# Substitutions in a minibinder against ribonuclease VapC

The target was the bacterial ribonuclease VapC: MLIDASVILKWFLDEDDSDKAKVIKDGHISGDFTVVIPDIAIYEIGNALKYASEFSIDDVNRSIEELYELSLDIIAPLPDICNVATEIAYQNNITFYDAFYIALAKELELQFFTADAKLYEKTKHLPFVKLLSKLEFTP

The starting binder was: SRREELERELRQLKRALNRVKLQRKLLRVLYRFERERAGRRGGEPSPAITAEYEEDLASLEARIAALEAQIAAVEAELA

In silico complex, binder last:
């Protein structure tokens, strides 16, 4: 599965659906499934944590260290995938950054999980785009 | 304990397998783009590009098979 920063942020911030996001984290740690992110996700996470109202410099630094300790599969941008992302951005009226997550998931034949309801509403006609809040986990 | 060591090894092997499978997916995607580029010119990728792809794919397939065998062995010992 491919996930975006909105899902990962729930690992560090106590938010709605953090329990569902934790199942994804635990599944990666156990090796039950593949968790993939593009490298831009790191920049988005760092920026979002910097603006979190309760986060100090040390909290942001520790969170980034923990993220790297998970050893997620991080993918650098590729020209041909960027071309696909351009088409997706125009067709769905979304940012290039959001479109790149979807383009990467499409080309790698992965499910894309997001916690961003606005992104989901704009892209839910794509069958591989999933909303974290709608995910059901049996305890 | 021995069980804890095997469980830790199993997790590490599964993560390694997942990573190599991802590398294989990416290799296939990159070669598909090469084919599309060549097809727009009415041709095929160069023999050198295709040979490198086939060699890299065979290497990844061998690594996957080896990891799958190692996982099966650890799972059998845990059973």
């Amino acid at each position: 599965m491919l996930i975006d920063a909105s899902v990962i942020l729930k690992w560090f911030l106590d938010e709605d659906d953090s329990d569902k996001a934790k199942v994804i984290k635990d599944g990666h740690i156990s090796g039950d499934f593949t968790v993939v992110i593009p490298d831009i996700a790191i920049y988005e996470i760092g920026n979002a944590l910097k603006y979190a109202s309760e986060f100090s410099i040390d909290d942001v630094n520790r969170s980034i260290e923990e993220l790297y300790e998970l050893s997620l599969d991080i993918i650098a941008p590729l020209p041909d995938i960027c071309n696909v992302a351009t088409e997706i951005a125009y067709q769905n009226n979304i940012t290039f950054y959001d479109a790149f997550y979807i383009a990467l998931a499409k080309e790698l034949e992965l499910q894309f999980f997001t916690a961003d309801a606005k992104l989901y509403e704009k892209t839910k006609h794509l069958p591989f785009v999933k909303l974290l809040s709608k995910l059901e986990f049996t305890p | 304990s021995r069980r804890e060591e095997l469980e830790r090894e199993l997790r590490q092997l599964k993560r390694a397998l997942n990573r190599v499978k991802l590398q294989r997916k990416l290799l296939r995607v990159l070669y598909r783009f090469e084919r599309e580029r060549a097809g727009r010119r009415g041709g095929e990728p160069s023999p050198a590009i295709t040979a490198e792809y086939e060699e890299d794919l065979a290497s990844l397939e061998a690594r996957i098979a080896a990891l799958e065998a190692q996982i099966a062995a650890v799972e059998a010992e845990l059973a």

All structures and effects on binding were predicted by computer, and none was measured.

1. After p.Leu22Glu + p.Leu26Phe + p.Leu30Ile + p.Arg37Lys, all in its first helix, the binder was predicted to bind far more loosely than the starting design. Originally, binder Leu22 lay against target Val36 and Asp73, Leu26 against target Leu108 and Leu30 against target Leu78, while Arg37 formed a salt bridge with target Asp80. The variant could not be placed reliably and was dropped. A carboxylate between a valine and an aspartate was one plausible cause.

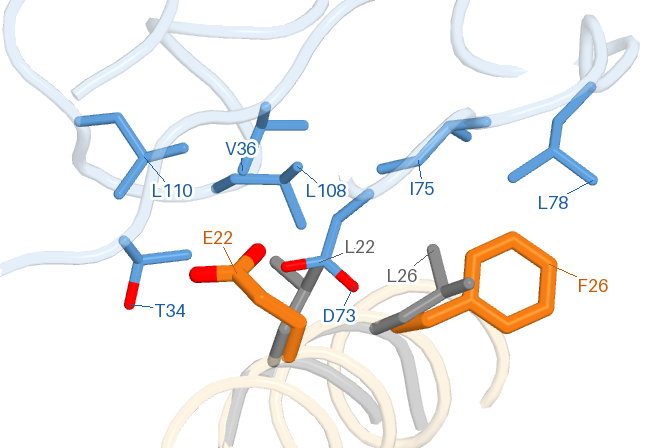
Binder p.Leu26Phe and p.Leu22Glu, overlaid on the earlier pose near target Val36, Asp73 and Leu108, with old side chains gray, new ones orange and target residues blue. These views use one predicted model apiece and draw its polar contacts as dashes; the text goes by what most predictions agree on, which may be fewer bonds.

2. For p.Leu22Val alone, the prediction was enhanced binding. Valine kept the contacts with target Val36 and Asp73. Nearby, binder Arg15 gained contact with target His28, and binder Asn18 gained hydrogen bonds to target Thr34 and the backbone of target Phe33. The shorter side chain may have let the helix settle closer. This became the best design so far.

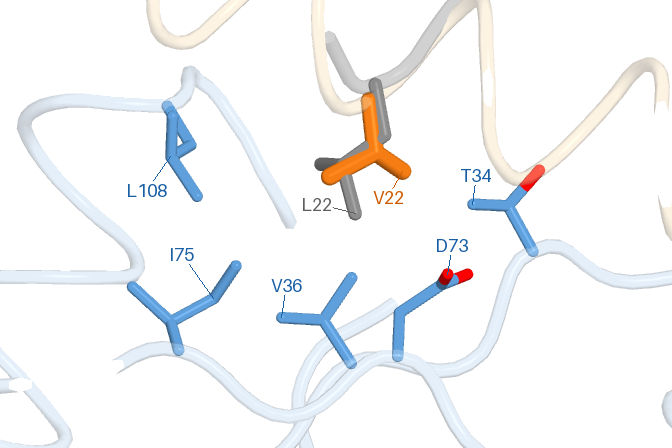
Binder p.Leu22Val beside target Thr34, Val36 and Asp73.

3. The predicted affinity with p.Ala16Glu + p.Val22Met + p.Phe33Lys + p.Arg35Lys fell far below that of the best design so far. Binder Met22 reached further, to target Leu108 and Leu110, and binder Lys33 replaced ring packing on target Glu107 with a salt bridge. Positions 16 and 35 stayed out of steady contact. However, binder Asn18 lost its new hydrogen bonds and Lys14 left target Gly31, perhaps because bulk at 22 lifted the helix.

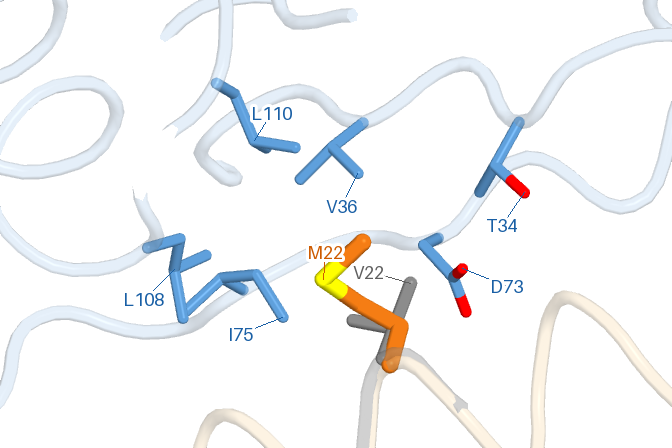
Binder p.Val22Met among target Val36, Asp73, Leu108 and Leu110.

4. With p.Arg15Glu + p.Arg19Tyr + p.Val29Ser + p.Leu30Tyr, modelled binding weakened sharply. Binder Arg15 and Arg19 had hydrogen-bonded to the target backbone at Ile29 and Ser71, respectively, and Arg19 had also paired with target Asp73. Binder Val29 and Leu30 had rested on target Glu107 and Leu78. No dependable complex emerged, so the cause stayed open, although losing positive charge beside an acidic surface probably did not help.

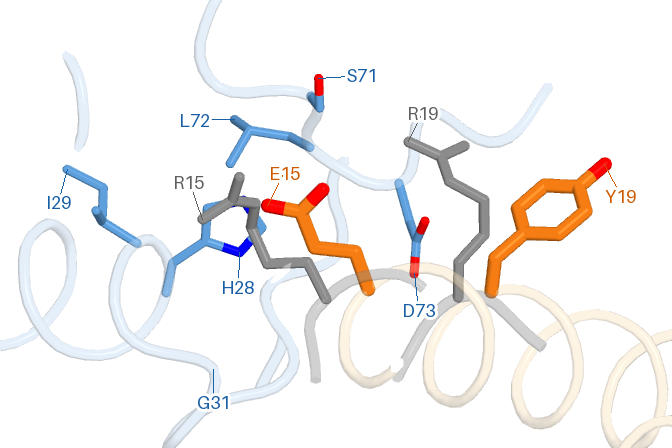
Binder p.Arg15Glu and p.Arg19Tyr near target Ile29, Ser71 and Asp73.

5. After p.Val22Glu + p.Tyr31Phe + p.Phe33Lys + p.Arg35Lys, the binder was expected to bind much more loosely. Its position on the target became uncertain. Binder residues 31 and 35 had made no lasting contact, so suspicion fell on the acid again placed beside target Val36 and Asp73, and on the loss of the ring that had covered target Asp80 and Glu107.

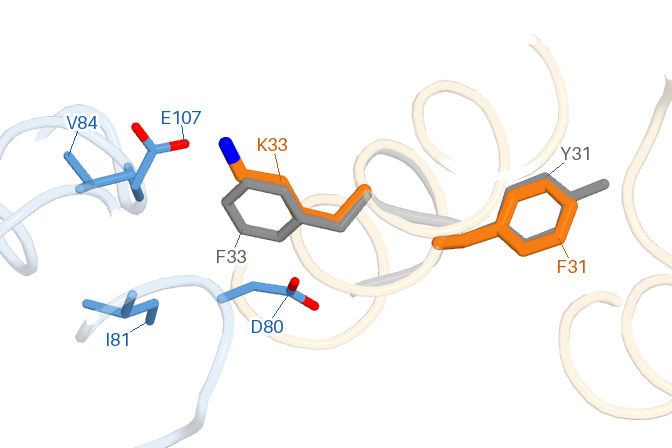
Binder p.Phe33Lys and p.Tyr31Phe, overlaid on the earlier pose near target Asp80, Ile81 and Glu107.

6. For p.Arg15His + p.Arg19Tyr + p.Leu26Gly + p.Phe33Ala, the prediction was greatly reduced binding. There was no trustworthy pose to inspect. Glycine and alanine removed the side chains that had met target Leu108, Asp80 and Glu107, while both arginines that had bonded to the target backbone were replaced. Glycine also tends to destabilize helices, so several effects could have combined.

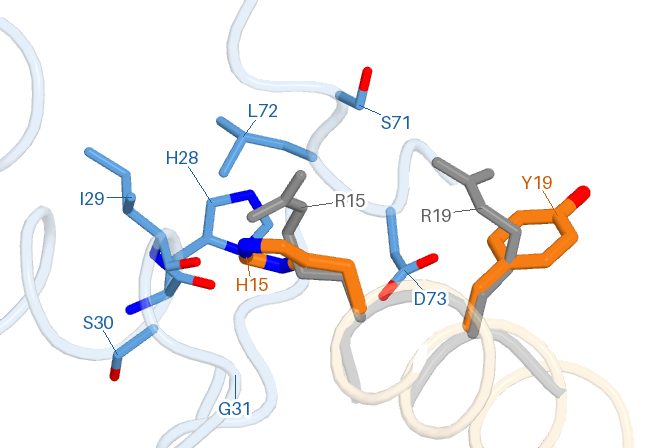
Binder p.Arg19Tyr and p.Arg15His, overlaid on the earlier pose near target Ile29, Ser71 and Asp73.

7. The computed affinity with p.Leu26Met roughly equalled that of the best design so far. The flexible methionine kept contact with target Leu108 and extended to target Ile75. Binder Phe33 picked up target Ile81, while binder Arg19 lost its packing against target Asp73. The added hydrophobic contact brought no clear benefit, and the substitution was not kept.

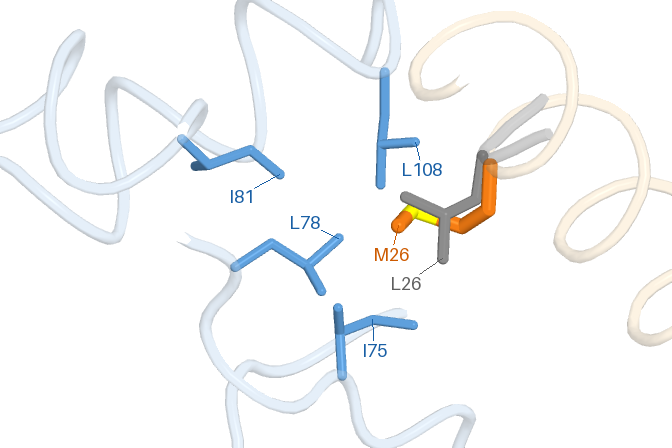
Binder p.Leu26Met among target Ile75, Leu78, Ile81 and Leu108.

8. With p.Arg11Pro + p.Arg15Gln + p.Arg19His + p.Leu26Met, predicted binding improved. Binder Pro11 still touched target Ser30, and Gln15 kept the hydrogen bond to the target's Ile29 backbone while leaving its His28. Binder His19 kept the bond to the target's Ser71 backbone and exchanged the salt bridge with target Asp73 for a hydrogen bond. Binder Met26 again reached target Ile75. Shorter residues apparently could do the arginines' work, though no single substitution could be credited. All four were carried forward.

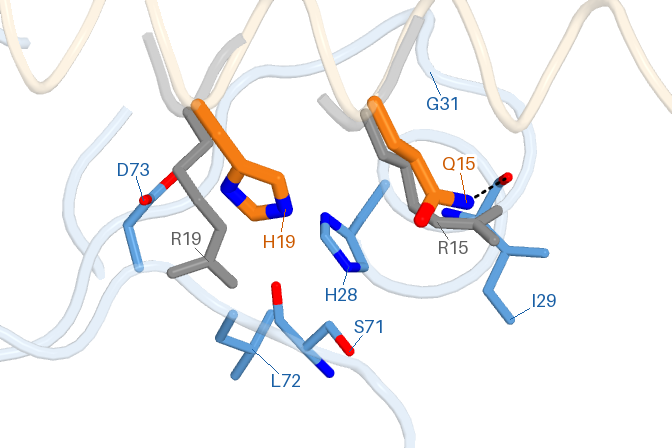
Binder p.Arg15Gln and p.Arg19His beside target His28, Ile29, Ser71 and Asp73.

9. After p.Lys14Tyr + p.Asn18Arg + p.Leu30Lys + p.Phe33Leu, the binder was predicted to bind far more loosely. Binder Lys14 had touched target Gly31 and formed a salt bridge with target Asp32, and tyrosine did neither. Binder Arg18 only grazed the stretch where asparagine had hydrogen-bonded. Further along, binder Lys30 still lay on target Leu78, but Leu33 retained only target Asp80. Both ends of the interface seemed to have suffered.

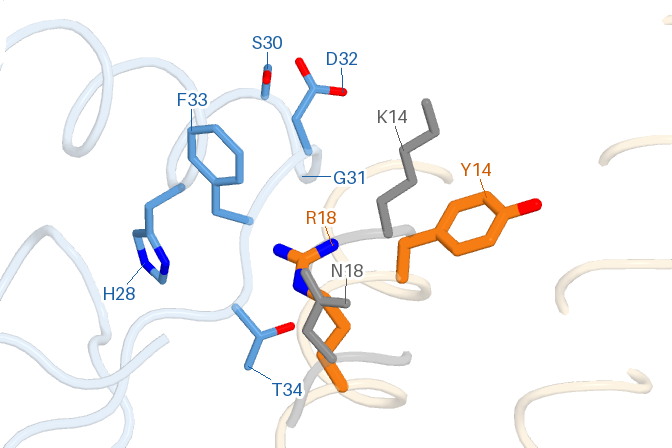
Binder p.Asn18Arg and p.Lys14Tyr near target Gly31, Asp32, Phe33 and Thr34.

10. For p.Ala16Gly, the prediction was essentially unchanged binding. Neither residue made steady contact with the target from this spot on the first helix, and any cost of glycine to the helix did not show. Alanine stayed.

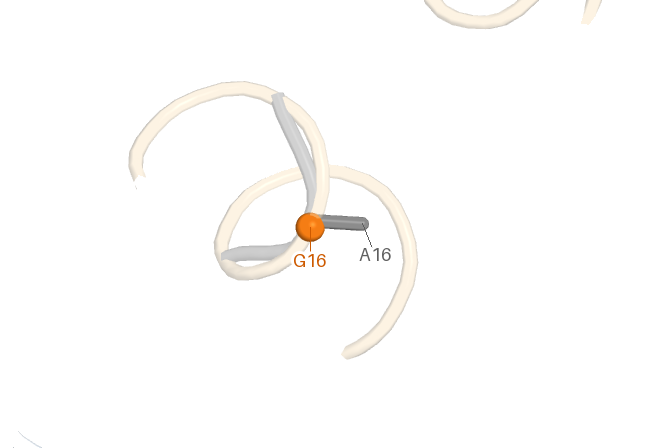
Binder p.Ala16Gly, with no target residue close enough to be drawn.

11. The modelled affinity with p.Lys14Arg + p.Gln15Arg + p.His19Met + p.Arg37Phe trailed that of the best design so far by a wide margin. Binder Arg15 regained target His28, but Arg14 lacked the salt bridge to target Asp32. Binder Met19 touched target Asp73 without histidine's hydrogen bonds, and Phe37 offered nothing in place of the salt bridge to target Asp80. Losing polar partners for these aspartates was the likeliest explanation.

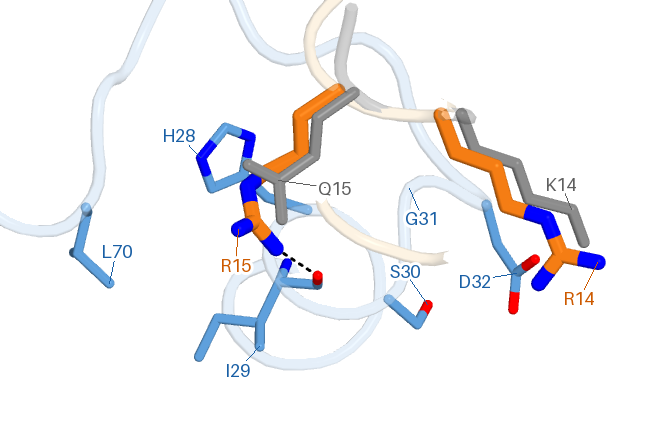
Binder p.Gln15Arg and p.Lys14Arg near target His28, Ile29, Gly31 and Asp32.

12. With p.Asn18Val, predicted binding weakened. Valine still sat against target Thr34, but could not make the amide's hydrogen bonds to that residue or to the backbone of target Gly31 and Phe33. Binder Gln15 gained a bond to the target's His28 backbone, while binder Lys25 and Val29 lost packing on target Leu110 and Leu108, respectively. As a lone substitution, this was good evidence that the amide mattered.

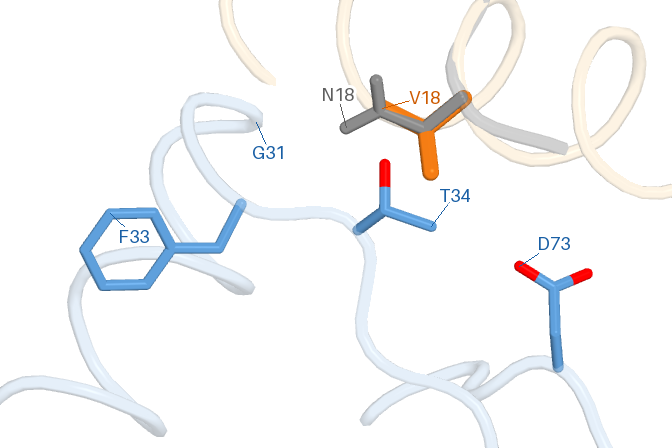
Binder p.Asn18Val beside target Gly31, Phe33 and Thr34.

13. After p.Phe33Leu, the binder was expected to bind more loosely. The ring had spanned target Asp80, Ile81 and Glu107, whereas leucine reached only Asp80, and binder Lys25 also slipped off target Leu110. Hydrophobicity alone seemed insufficient here, probably because it took a broad, flat side chain to bridge these two target helices.

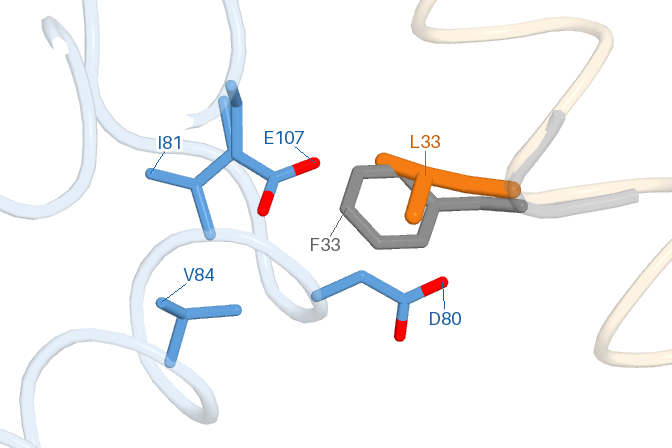
Binder p.Phe33Leu beside target Asp80, Ile81, Val84 and Glu107.

14. For p.Lys14Arg + p.Asn18Phe + p.Lys25Arg + p.Arg32Tyr, the prediction was much weaker binding. The variant found no convincing position on the target, so only the old contacts offered clues. Phenylalanine could not supply the hydrogen bonds of binder Asn18, nor tyrosine the salt bridge from binder Arg32 to target Glu107. Whether arginine could replace binder Lys25 at the target's Leu108 backbone remained unknown.

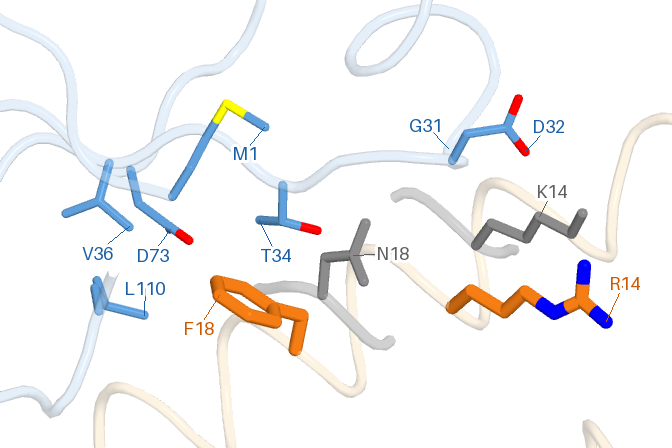
Binder p.Asn18Phe and p.Lys14Arg near target Gly31, Asp32 and Thr34.

15. The computed affinity with p.Lys14Arg + p.Asn18Glu + p.Val29Ala + p.Arg32Met lay far below that of the best design so far. The complex was again too uncertain to read. Glutamate at 18 would bring negative charge toward target Asp32 and offer no donor to backbone carbonyls. Alanine would cover less of target Glu107 and Leu108 than valine had, and methionine could not pair with the charge of that glutamate.

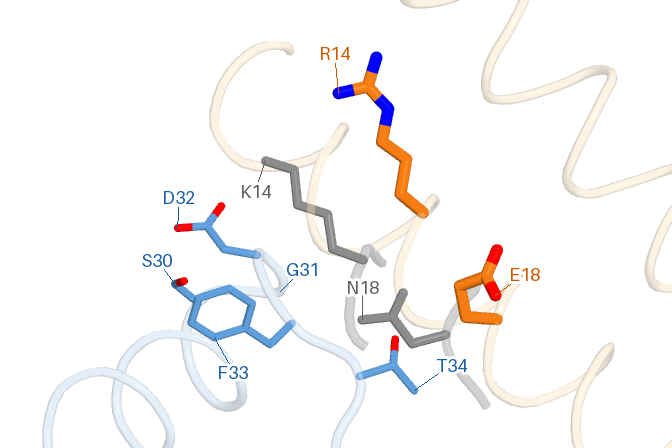
Binder p.Asn18Glu and p.Lys14Arg near target Gly31, Asp32, Phe33 and Thr34.

16. With p.Asn18Lys + p.His19Asn + p.Val29Ile + p.Leu30Pro, modelled binding weakened greatly. Binder Lys18 lay along target residues 31 to 34 but hydrogen-bonded only to Gly31, and binder Lys14 lost its salt bridge. Binder Asn19 touched target Asp73 without histidine's hydrogen bonds. Although binder Ile29 added target Ile81, Pro30 merely brushed target Leu78 and Asp80, and a proline this deep in the helix may have distorted it.

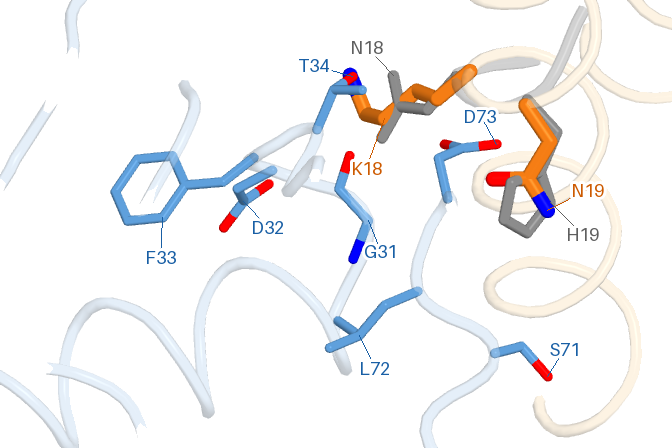
Binder p.Asn18Lys and p.His19Asn near target Gly31, Thr34, Ser71 and Asp73.

17. After p.Leu17Arg + p.Leu30Lys + p.Arg32Lys + p.Glu52Gln, the binder was predicted to bind more tightly. Binder Arg17 just grazed target Gly31, Lys30 lay on target Leu78 as leucine had, and Lys32 preserved the salt bridge to target Glu107. Position 52, on the binder's second helix, remained out of contact, and binder His19 lost its packing on target Asp73. These contacts did not explain the gain, though extra positive charge may have suited the acidic target. All four substitutions were kept.

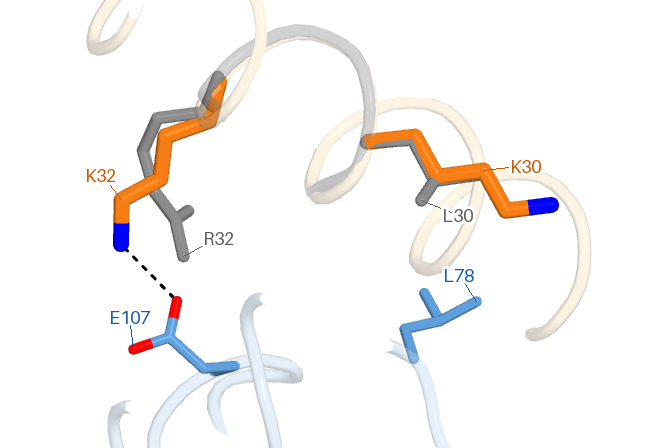
Binder p.Arg32Lys and p.Leu30Lys beside target Leu78 and Glu107.

18. For p.Lys14Arg + p.Lys25Asp + p.Lys30Thr + p.Phe33Tyr, the prediction was reduced binding. Binder Arg14 kept lysine's contacts, and Tyr33 rested on target Asp80 and Ile81 while hydrogen-bonding to target Glu107. The losses lay with the shorter side chains. Binder Lys25 had stretched across target Leu108 and Leu110 and bonded to the Leu108 backbone, but aspartate scarcely reached Leu108. Binder Thr30 likewise made only glancing contact with target Leu78.

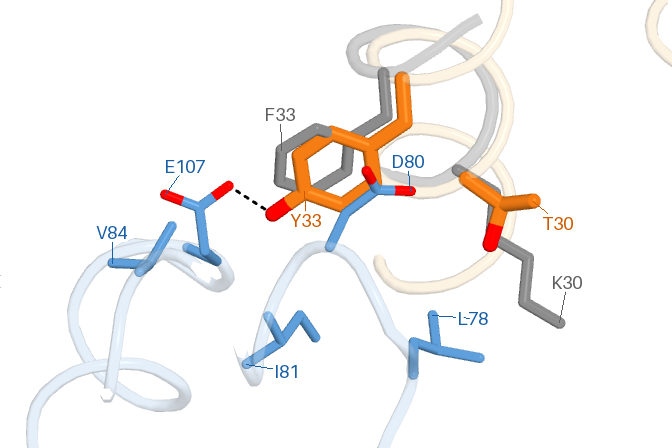
Binder p.Phe33Tyr and p.Lys30Thr near target Leu78, Asp80, Ile81 and Glu107.

19. The predicted affinity with p.Arg17Val + p.Val22Leu + p.Lys25Glu + p.Phe33Ala fell far short of that of the best design so far. Binder Val17 made no steady contact, Glu25 lost lysine's backbone bond and hardly met target Leu108, and Ala33 lost target Glu107. Binder Leu22 kept valine's partners, but Asn18 lost its bond to the backbone of target Phe33, again suggesting that a larger residue at 22 disturbed that site.

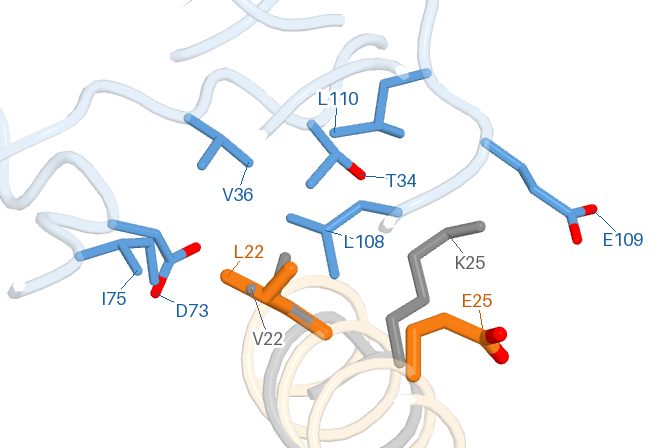
Binder p.Val22Leu and p.Lys25Glu near target Val36, Asp73, Leu108 and Leu110.

The best design overall came from trial 17 and was predicted to bind far better than the start, with a confidently modelled interface. It carried p.Arg11Pro + p.Arg15Gln + p.Leu17Arg + p.Arg19His + p.Leu22Val + p.Leu26Met + p.Leu30Lys + p.Arg32Lys + p.Glu52Gln.

Its sequence was: SRREELERELPQLKQARNHVKVQRKMLRVKYKFERERAGRRGGEPSPAITAQYEEDLASLEARIAALEAQIAAVEAELA

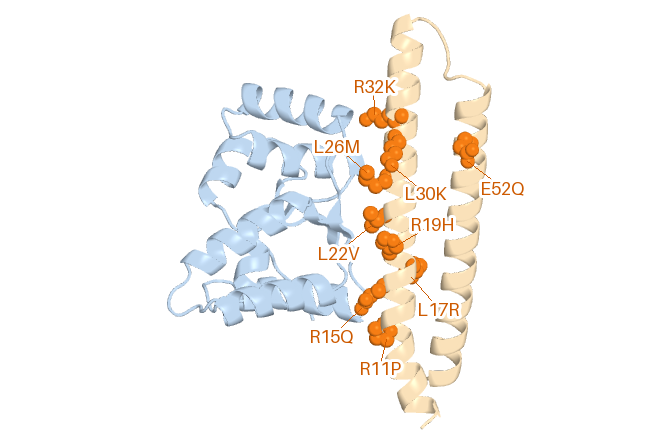
The final complex, with the target pale blue, the binder pale orange and the side chains that differ from the start as orange spheres.

The predictions favored a binder that met VapC along one helix. At one end, binder Asn18 and Gln15 hydrogen-bonded to the target backbone, Lys14 paired with target Asp32, and His19 hydrogen-bonded to target Asp73. In the middle, they favored a small hydrophobic valine at binder position 22, leucine or methionine at 26, and valine at 29. Lysine suited 25, where it could both cover target leucines and bond to the backbone, and either leucine or lysine reached target Leu78 from 30. At the other end, they favored an aromatic ring at binder position 33, with positive residues at 32 and 37 for target Glu107 and Asp80.

The preferences for binder Asn18, Val22 and Phe33 were the firmest, since single substitutions supported them. On the weaker evidence of combined substitutions, the predictions disfavored acidic residues at 15, 18, 22 and 25, glycine or proline in the middle of the contact helix, and the loss of polar partners for the target's carboxylates.